# Shaping a nanobody against a bacterial methyltransferase

The starting design is a nanobody (VHH) that sits against loops and helices of a methyltransferase from Pseudomonadota. All structures and effects on binding described here are computed, not measured.

Target: MPSVEPAGTALFLKRWLRRPFATGAVVPSGRPLAEAMAATTRAAIDGRPGHVIELGAGTGGVTKALLAAGIAADRLILVERDPEFATFLRRHFNGPRILEGDAARLPRLLADHGIAPIAAVVSSLPLLSLPTDVVNGIVAGAFEALPRGAALVQFTYGPKPPIPRALRERLHLDGAHGKRIWRNVPPAVVWTFTRPAA

Starting design: QLQLVETGGGLVKPGGSLRLSCVVSGFTLSRVWMAWVRQAPGKELEWVSSIFTGDGSSYYEDSVKGRFTISTDNAKNTLYLQMSSLKPEDTAVYYCARPHEGPVDMFYWGQGTQVTVSS

Backbone model:
Amino acid sequence: MPSVEPAGTALFLKRWLRRPFATGAVVPSGRPLAEAMAATTRAAIDGRPGHVIELGAGTGGVTKALLAAGIAADRLILVERDPEFATFLRRHFNGPRILEGDAARLPRLLADHGIAPIAAVVSSLPLLSLPTDVVNGIVAGAFEALPRGAALVQFTYGPKPPIPRALRERLHLDGAHGKRIWRNVPPAVVWTFTRPAA
Amino acid sequence: QLQLVETGGGLVKPGGSLRLSCVVSGFTLSRVWMAWVRQAPGKELEWVSSIFTGDGSSYYEDSVKGRFTISTDNAKNTLYLQMSSLKPEDTAVYYCARPHEGPVDMFYWGQGTQVTVSS
């Protein structure tokens, strides 16, 4: 019997539409992207020790895909700023550690909890929709936490890199991307960003 | 409260034109991705076009490229789809959507507007 307190899906349905089982509700269209994010992350961490940090896990769509791709739950750390999403994640996932915190302060958050080393950062955040200073903080913080050669995995709906050129140049990031995932609605591309090894 | 309302659909002959509108409320069209998607009878949901409202970058499914144009009027909080050279296979309910407002496998969309292309 579902309760009002599984806030993630129920909260979105309440905010989005107040229509009983009508059009415009939930569209199950993001699974191919979640799977591609997970596969990309699994490949990027091969041979690397340490934790996988998911930024902006929300209701856990990418989290579920990461676990299904074979990333051990005790390696997975979910960073979620919204207390309702954090509560939802704690109730629905029993292995990953959930840190309630600001992705723009990731290095401090990790240091406060003694979390190292970091094998990858996976971002489910809509970077291009966030203010520029927030994006700068999130990306710079992620690469402060990541060793050289370790990846930030991020998606975009467009053909351009989801990290602005000026920031990529300032942080000396290499970027690579997979093929567009046409099965996803809308189509999306998964990008991997690294700072090259010294 | 987030709301997306599509209008402008109707019956049109092959080769004709329609302009779809989507009025948004509960957020502003400023640095967000917006999309048009469609669903033909008995078919799965199909992506049509996307735009990033921050810089106007727009993208189209191959079968509509050159015939459809997505645009926004941010001052009116309105998204548009200008459709020309319409074909019977464009017949569908068209939805305005805001992807990635929530979980990856969810996004917000309106009630849709019917487009019928028939002789």
């Amino acid at each position: 019997m579902p309760s009002v307190e599984p806030a993630g899906t129920a909260l979105f349905l309440k905010r989005w539409l107040r229509r009983p089982f009508a059009t415009g509700a939930v569209v199950p269209s993001g699974r191919p992207l979640a799977e591609a994010m997970a596969a990309t992350t699994r490949a990027a961490i091969d041979g690397r020790p340490g934790h996988v940090i998911e930024l902006g896990a929300g209701t856990g769509g990418v989290t579920k895909a990461l676990l299904a791709a074979g990333i051990a739950a005790d390696r997975l750390i979910l960073v979620e700023r919204d207390p309702e999403f954090a509560t939802f994640l704690r109730r629905h996932f029993n292995g990953p550690r959930i840190l309630e915190g600001d992705a723009a302060r990731l290095p401090r958050l990790l240091a406060d909890h003694g979390i190292a080393p970091i094998a990858a950062v996976v971002s489910s955040l809509p970077l291009l929709s966030l203010p520029t200073d927030v994006v700068n903080g999130i990306v710079a913080g992620a690469f402060e936490a990541l060793p050289r050669g370790a990846a930030l995995v991020q998606f975009t709906y467009g053909p351009k890199p989801p990290i602005p050129r000026a920031l990529r140049e300032r942080l000396h990031l290499d970027g690579a991307h997979g093929k567009r995932i046409w099965r996803n609605v809308p189509p999306a591309v998964v990008w991997t960003f690294t700072r090259p090894a010294a | 409260q987030l709301q997306l309302v599509e209008t402008g659909g109707g019956l049109v002959k092959p080769g004709g034109s329609l302009r779809l509108s989507c009025v948004v409320s509960g957020f502003t069209l400023s640095r967000v991705w917006m999309a048009w998607v469609r669903q033909a009878p008995g078919k799965e949901l199909e992506w049509v076009s996307s735009i990033f409202t921050g810089d106007g970058s727009s993208y189209y499914e191959d079968s509509v490229k050159g015939r459809f144009t997505i645009s926004t009027d941010n001052a009116k909080n309105t998204l548009y789809l200008q459709m020309s050279s319409l074909k019977p296979e464009d017949t569908a309910v068209y939805y305005c959507a805001r992807p990635h407002e929530g979980p990856v496998d969810m996004f917000y969309w309106g009630q849709g507007t019917q487009v019928t292309v028939s002789s």

Numbering is sequential along each chain, with no antibody scheme. Of the nanobody's three binding loops, CDR1 reaches target Ser129 and Tyr157, CDR2 meets target Leu128 and Pro159, and CDR3 spreads across target Phe12, Leu33, Thr59 and Pro186. The framework also takes part, setting Trp47 against target Trp182, Pro186 and Pro187. Each trial is compared with the template, the best design so far.

## Trial 1: Phe107Leu and Tyr108Asn

Problem: What follows when two CDR3 aromatics become smaller?

Solution: The pair is predicted to be harmless but brings no gain, so the template stays. As the nanobody shifts, position 107 leaves target Ser29, and position 108 trades target Phe12 and Trp16 for Phe21.

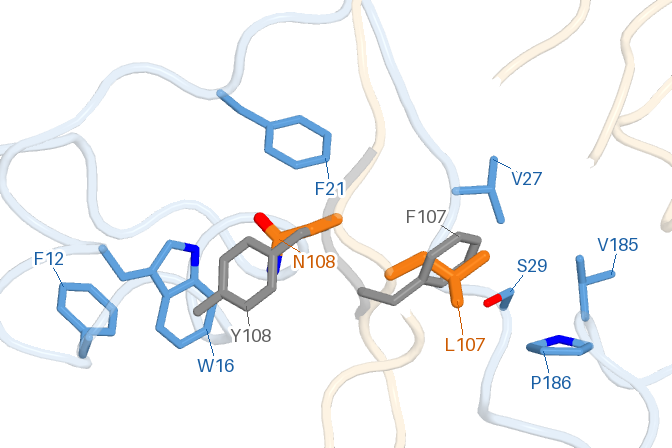
Phe107Leu and Tyr108Asn near target Trp16, Phe21 and Ser29, with old side chains gray, new ones orange and target residues blue. These views use one predicted model apiece and draw its polar contacts as dashes; some don't hold up in repeat predictions, and the text doesn't count them.

## Trial 2: Pro103Val

Problem: How does valine compare with proline in CDR3?

Solution: Pro103Val outperforms in silico and enters the template. Both residues rest on target Thr59, but the nanobody moves and its Asp105 leaves target Gly30. Removing proline's backbone constraint may let the loop settle better.

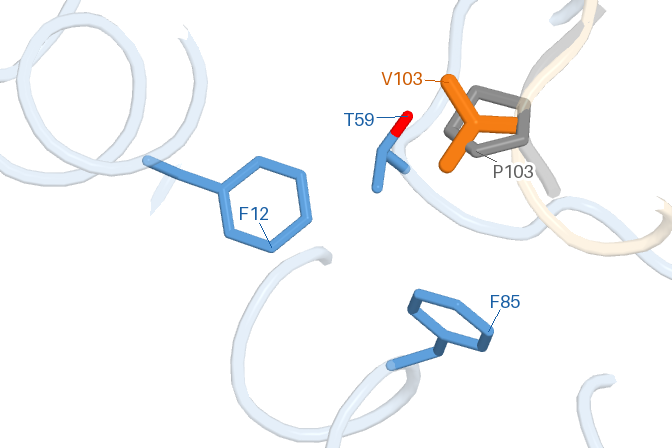
Pro103Val beside target Thr59 and Phe85.

## Trial 3: Arg31Lys

Problem: Does the choice of basic side chain matter in CDR1?

Solution: Arg31Lys is predicted to be neutral and is not kept. Lysine preserves the backbone hydrogen bond to target Ser129 but loses arginine's bond to the target Leu128 backbone, which appears dispensable.

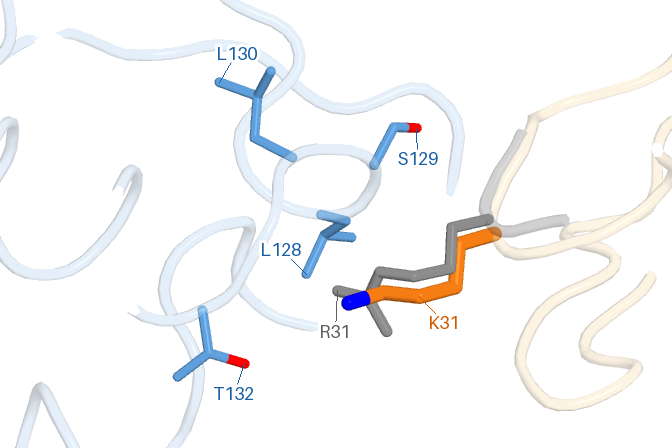
Arg31Lys beside target Leu128, Ser129 and Leu130.

## Trial 4: Phe107Leu

Problem: What does this CDR3 mutation do alone?

Solution: Phe107Leu is predicted to be helpful and joins Val103 in the template. Leucine stays against target Pro186, giving up packing with Val185 and a backbone hydrogen bond with Ala25. These losses do not explain the gain.

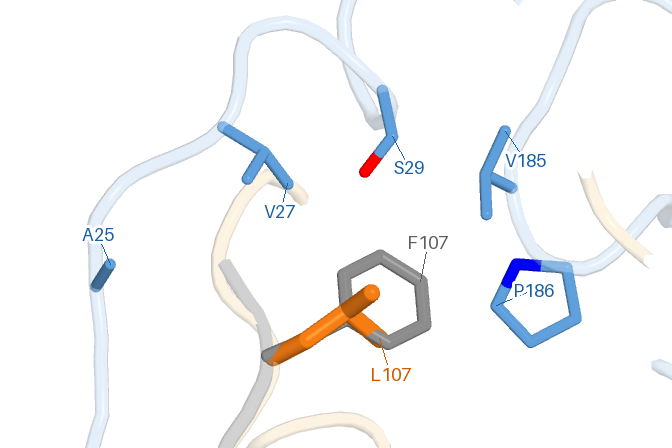
Phe107Leu near target Ala25, Val185 and Pro186.

## Trial 5: Pro99Leu

Problem: What happens when leucine replaces the proline early in CDR3?

Solution: Pro99Leu underperforms in silico. Leucine meets the same target residues, Tyr157 and Pro186, but the nanobody shifts and its Val103 leaves target Phe85. Proline may help hold the loop's shape here.

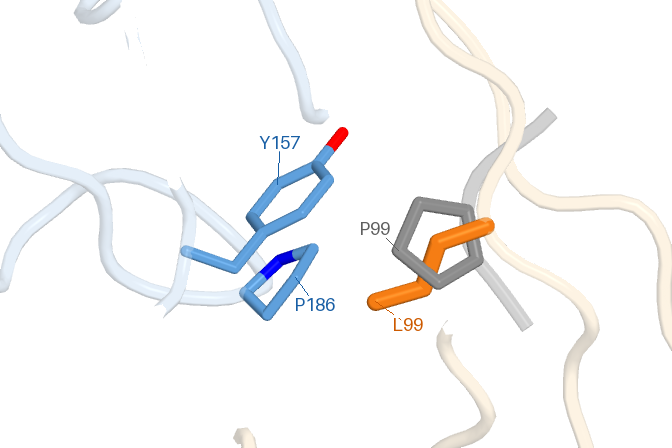
Pro99Leu beside target Tyr157 and Pro186.

## Trial 6: Glu101Asp and Leu107Trp

Problem: How does CDR3 take a shorter acid and a larger hydrophobe?

Solution: Together they are predicted to be harmful. Asp101 loses glutamate's contact with target Pro126, while Trp107 adds target Pro28 and Tyr157. The repositioned nanobody also gives up contacts with target Ala25 and Val26. Either mutation could be responsible.

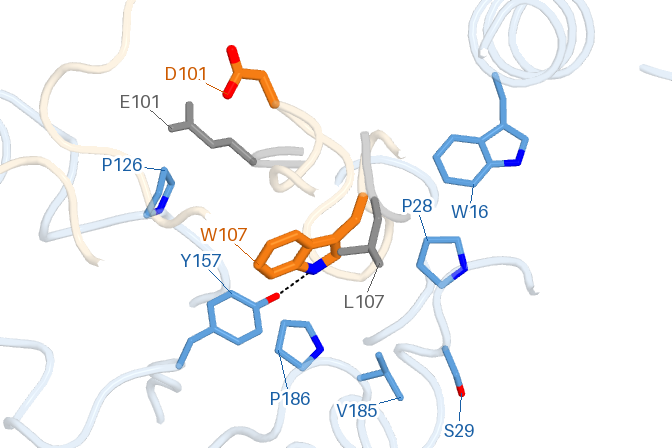
Glu101Asp and Leu107Trp with target Pro28, Pro126, Tyr157 and Pro186.

## Trial 7: Pro99Trp and Tyr108Lys

Problem: What do an indole ring and a positive charge bring to CDR3?

Solution: This pair underperforms badly in silico. Trp99 keeps proline's partners and adds a hydrogen bond to the target Val185 backbone. However, Lys108 loses tyrosine's contact with target Ala22, and the nanobody shifts. Losing Pro99 may again contribute, though the effects are not separated.

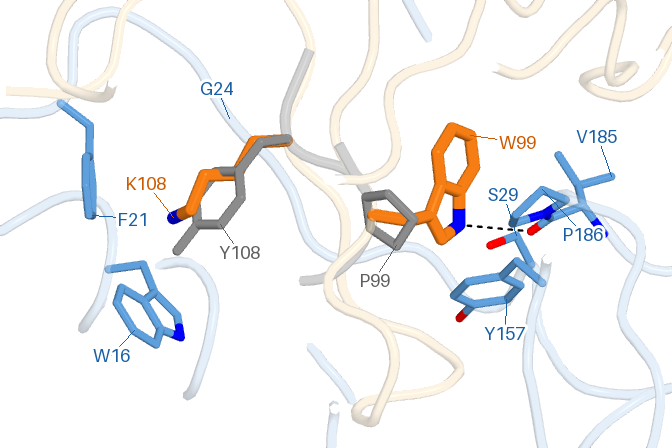
Pro99Trp and Tyr108Lys with target Phe21, Tyr157 and Val185.

## Trial 8: Leu107Gly

Problem: What if this CDR3 position has no side chain?

Solution: The predicted effect is harmful. Glycine loses the packing against target Pro186, and the binder's Met106 and Trp109 slip off target Val26 and Ala25, respectively. Leucine may steady this whole stretch.

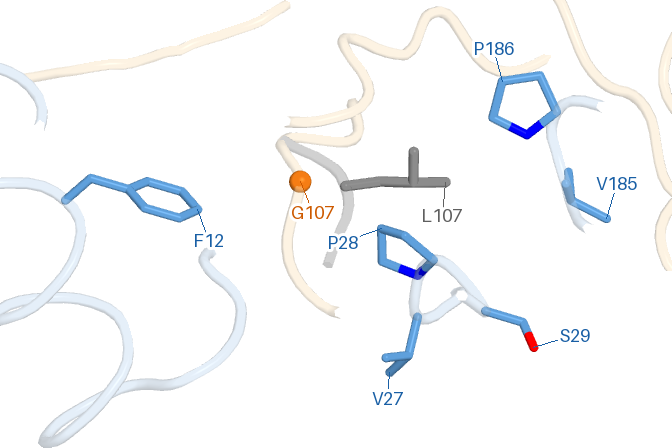
Leu107Gly near target Phe12, Val185 and Pro186.

## Trial 9: Ser50Leu and Ser57Thr

Problem: How does CDR2 respond when two serines grow?

Solution: The combination is predicted to be very harmful. The serines only graze the target, whereas Leu50 presses on target Pro186 and Thr57 on target Pro159. Binder Trp47 loses that same Pro186, suggesting crowding, and binder Asp55 loses its salt bridge to target Lys160.

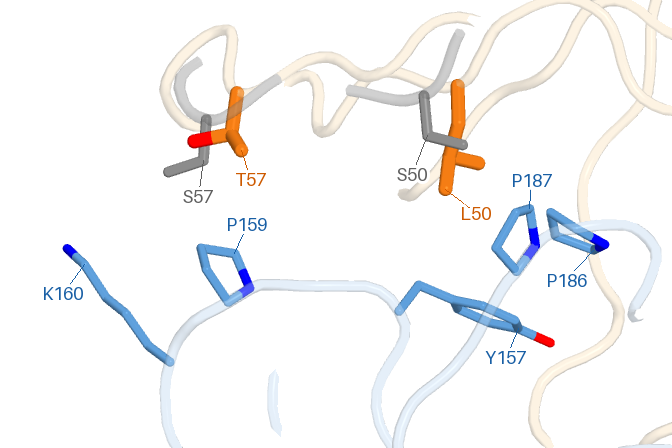
Ser50Leu and Ser57Thr near target Pro159, Lys160 and Pro186.

## Trial 10: Tyr108Phe

Problem: Does this CDR3 hydroxyl matter?

Solution: Removing it is predicted to be harmless, without benefit, so tyrosine stays. The ring exchanges target Ala22 for Trp16 and Phe21, while binder Val103 loses target Phe85. Gains and losses may cancel.

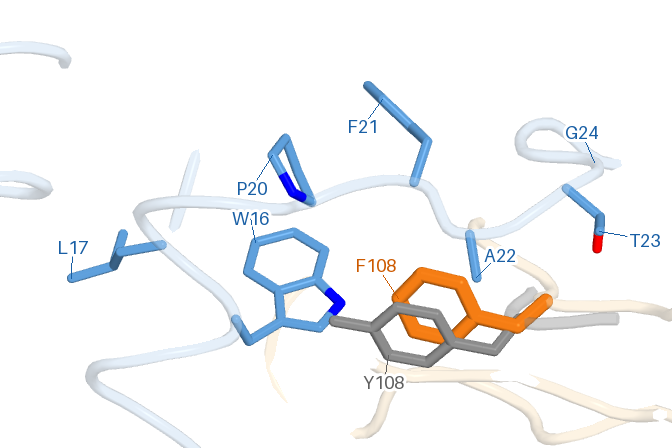
Tyr108Phe near target Trp16, Phe21 and Ala22.

## Trial 11: Phe52Tyr and Met106Leu

Problem: What comes of conservative mutations in CDR2 and CDR3?

Solution: In silico, the pair underperforms. Tyr52 stays on target Leu128 and adds a hydrogen bond to its backbone. Leu106 keeps target Val26 but loses Leu13, and binder Val103 leaves target Thr59. The lost packing may outweigh the new bond.

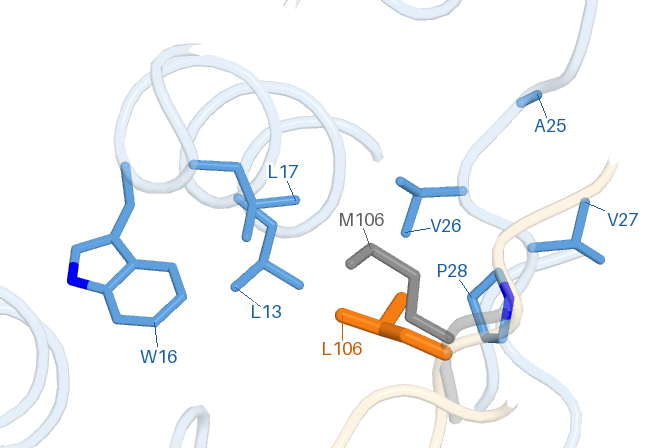
Met106Leu near target Leu13, Leu17 and Val26.

## Trial 12: Leu107Lys

Problem: How does a charge fare at this CDR3 position?

Solution: Leu107Lys is predicted to be harmful. Lysine abandons target Pro186 and merely brushes Phe12 and Trp16. The nanobody moves, breaking its salt bridge to target Lys160. A charged tip probably suits leucine's nonpolar site poorly.

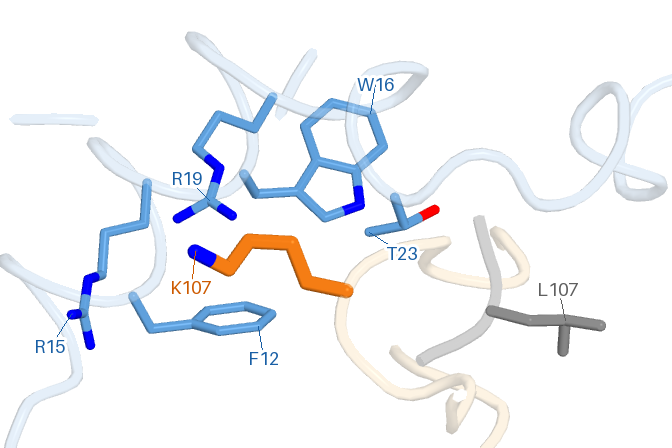
Leu107Lys near target Phe12 and Trp16, with the old binder laid onto the new pose.

## Trial 13: Phe52Ile and Val104Leu

Problem: What if CDR2 gives up a ring while CDR3 gains a carbon?

Solution: The variant underperforms the template in silico. Ile52 still meets target Leu128, Leu104 swaps target Val62 for Ala34, and the salt bridge to target Lys160 disappears. Neither mutation can be singled out.

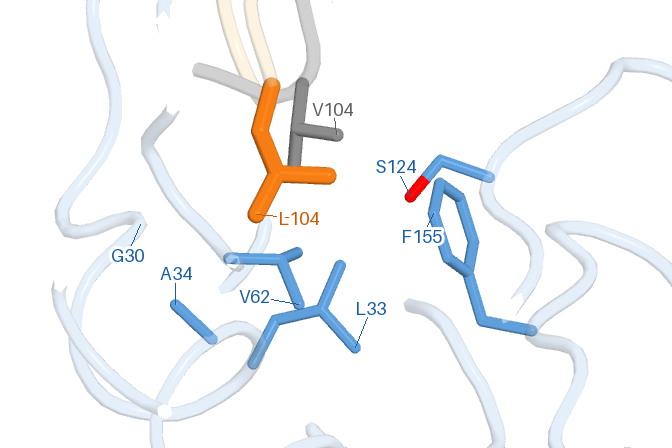
Val104Leu among target Leu33, Ala34, Val62 and Phe155.

## Trial 14: Ser50Met

Problem: How does a long, flexible side chain do in CDR2?

Solution: Ser50Met is predicted to be harmful. Serine hardly reaches target Pro186, while methionine lies against target Tyr157. That added contact does not explain the result, though limited room would fit both this trial and Ser50Leu.

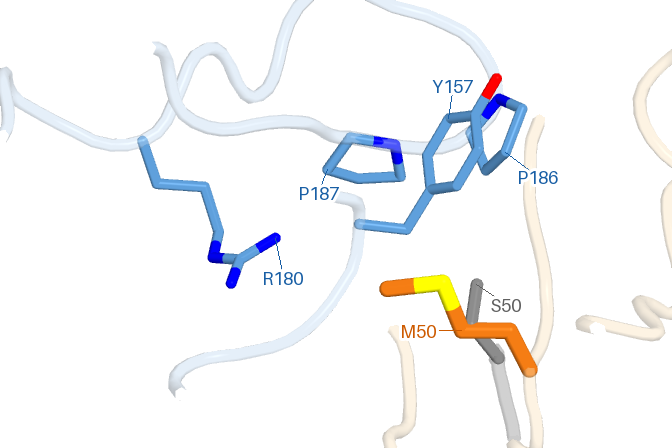
Ser50Met near target Tyr157 and Pro186.

## Trial 15: Arg31Lys and Tyr59Met

Problem: What does lysine in CDR1 do alongside methionine in CDR2?

Solution: The pair outperforms in silico, and both enter the template. Lys31 hydrogen-bonds to the backbone of target Leu130 instead of Leu128. Met59 gives up tyrosine's hydrogen bonds but fits against target Gly158, Pro159, Arg180 and Trp182. Since Arg31Lys alone is neutral on an earlier template, methionine's adaptable packing is the likelier source of the gain.

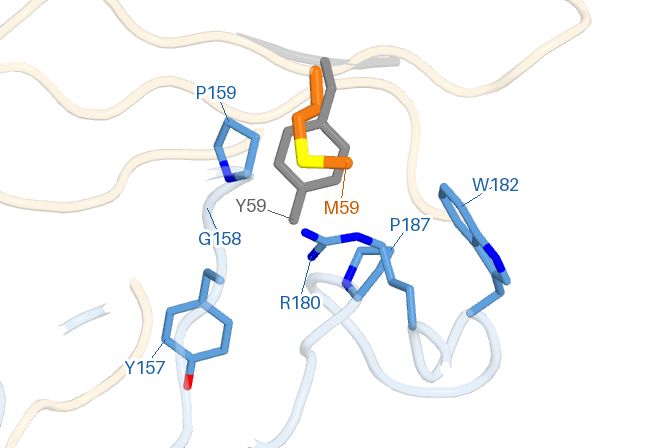
Tyr59Met among target Gly158, Pro159, Arg180 and Trp182.

## Trial 16: Phe52Ser

Problem: What follows when this CDR2 residue becomes small and polar?

Solution: Phe52Ser underperforms by a wide margin in silico. Phenylalanine covers target Leu128, whereas serine finds no lasting partner, probably leaving that hydrophobic surface exposed.

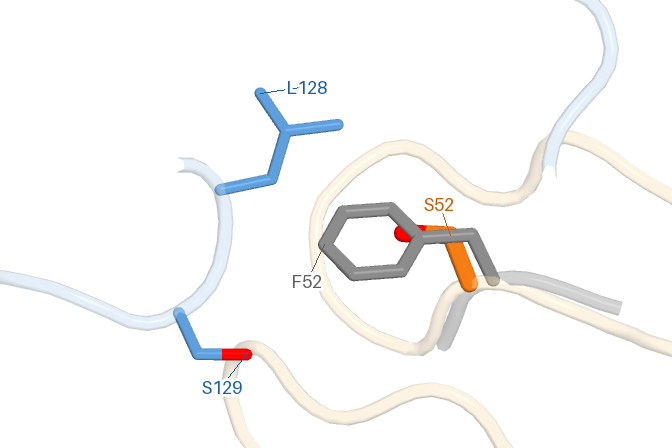
Phe52Ser beside target Leu128 and Ser129.

## Trial 17: Met59Gly and Leu107Thr

Problem: How do smaller residues fare in CDR2 and CDR3?

Solution: They are predicted to be very harmful together. Gly59 loses all of methionine's packing, and Thr107 trades nonpolar contact with target Val185 for a hydrogen bond to target Ser29. Either loss could contribute.

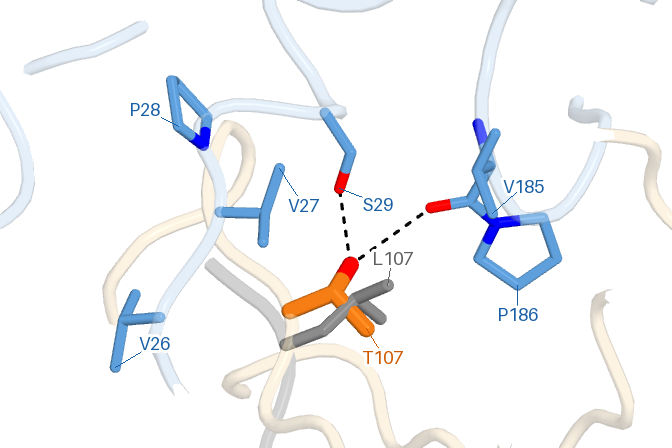
Leu107Thr near target Ser29 and Val185.

## Trial 18: Phe52Pro

Problem: How does proline's ring compare with phenylalanine's in CDR2?

Solution: Phe52Pro underperforms severely in silico. Its contact with target Leu128 vanishes, binder Lys31 loses its bond to target Leu130, and binder Met59 leaves target Gly158. Like serine, proline seems too short for this site.

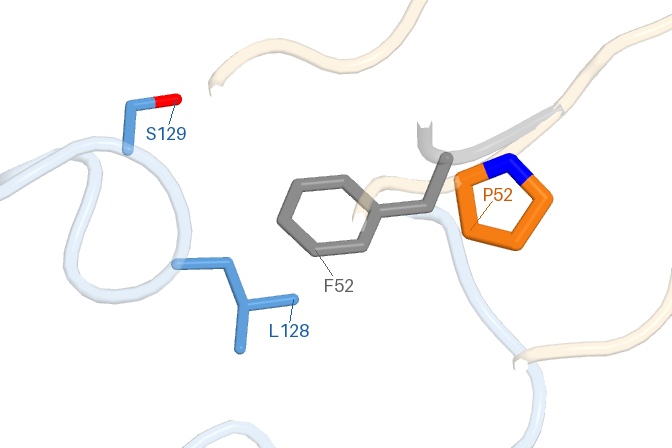
Phe52Pro beside target Leu128 and Ser129.

## The final design: Arg31Lys, Tyr59Met, Pro103Val and Phe107Leu

The best design comes from trial 15. It far outperforms the start in silico, and its interface is predicted with confidence.

Final design: QLQLVETGGGLVKPGGSLRLSCVVSGFTLSKVWMAWVRQAPGKELEWVSSIFTGDGSSMYEDSVKGRFTISTDNAKNTLYLQMSSLKPEDTAVYYCARPHEGVVDMLYWGQGTQVTVSS

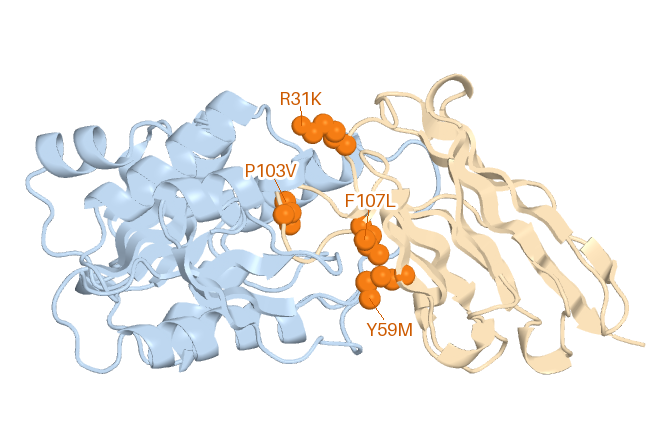
The final complex, with the target pale blue, the binder pale orange and side chains that differ from the start as orange spheres.

## What this target wants

The predictions favor a largely hydrophobic interface with well-matched side chain sizes. In CDR2, they favor phenylalanine at 52 over target Leu128 and, probably, flexible methionine at 59 against target Pro159 and Trp182. In CDR3, they favor proline at 99 against target Tyr157 and Pro186, valine at 103 by target Thr59 and Phe85, and a medium aliphatic residue, leucine, at 107 near target Val185. Binder Trp33, Trp47, Val104, Met106 and Trp109 add packing and Asp55 a salt bridge, though none is tested alone. Position 31 accepts arginine or lysine, and 108 tyrosine or phenylalanine.

The predictions disfavor bulk at 50, small residues at 52, replacing Pro99, and glycine or lysine at 107. Extra contacts or hydrogen bonds do not by themselves improve predicted binding, so check what each mutation displaces.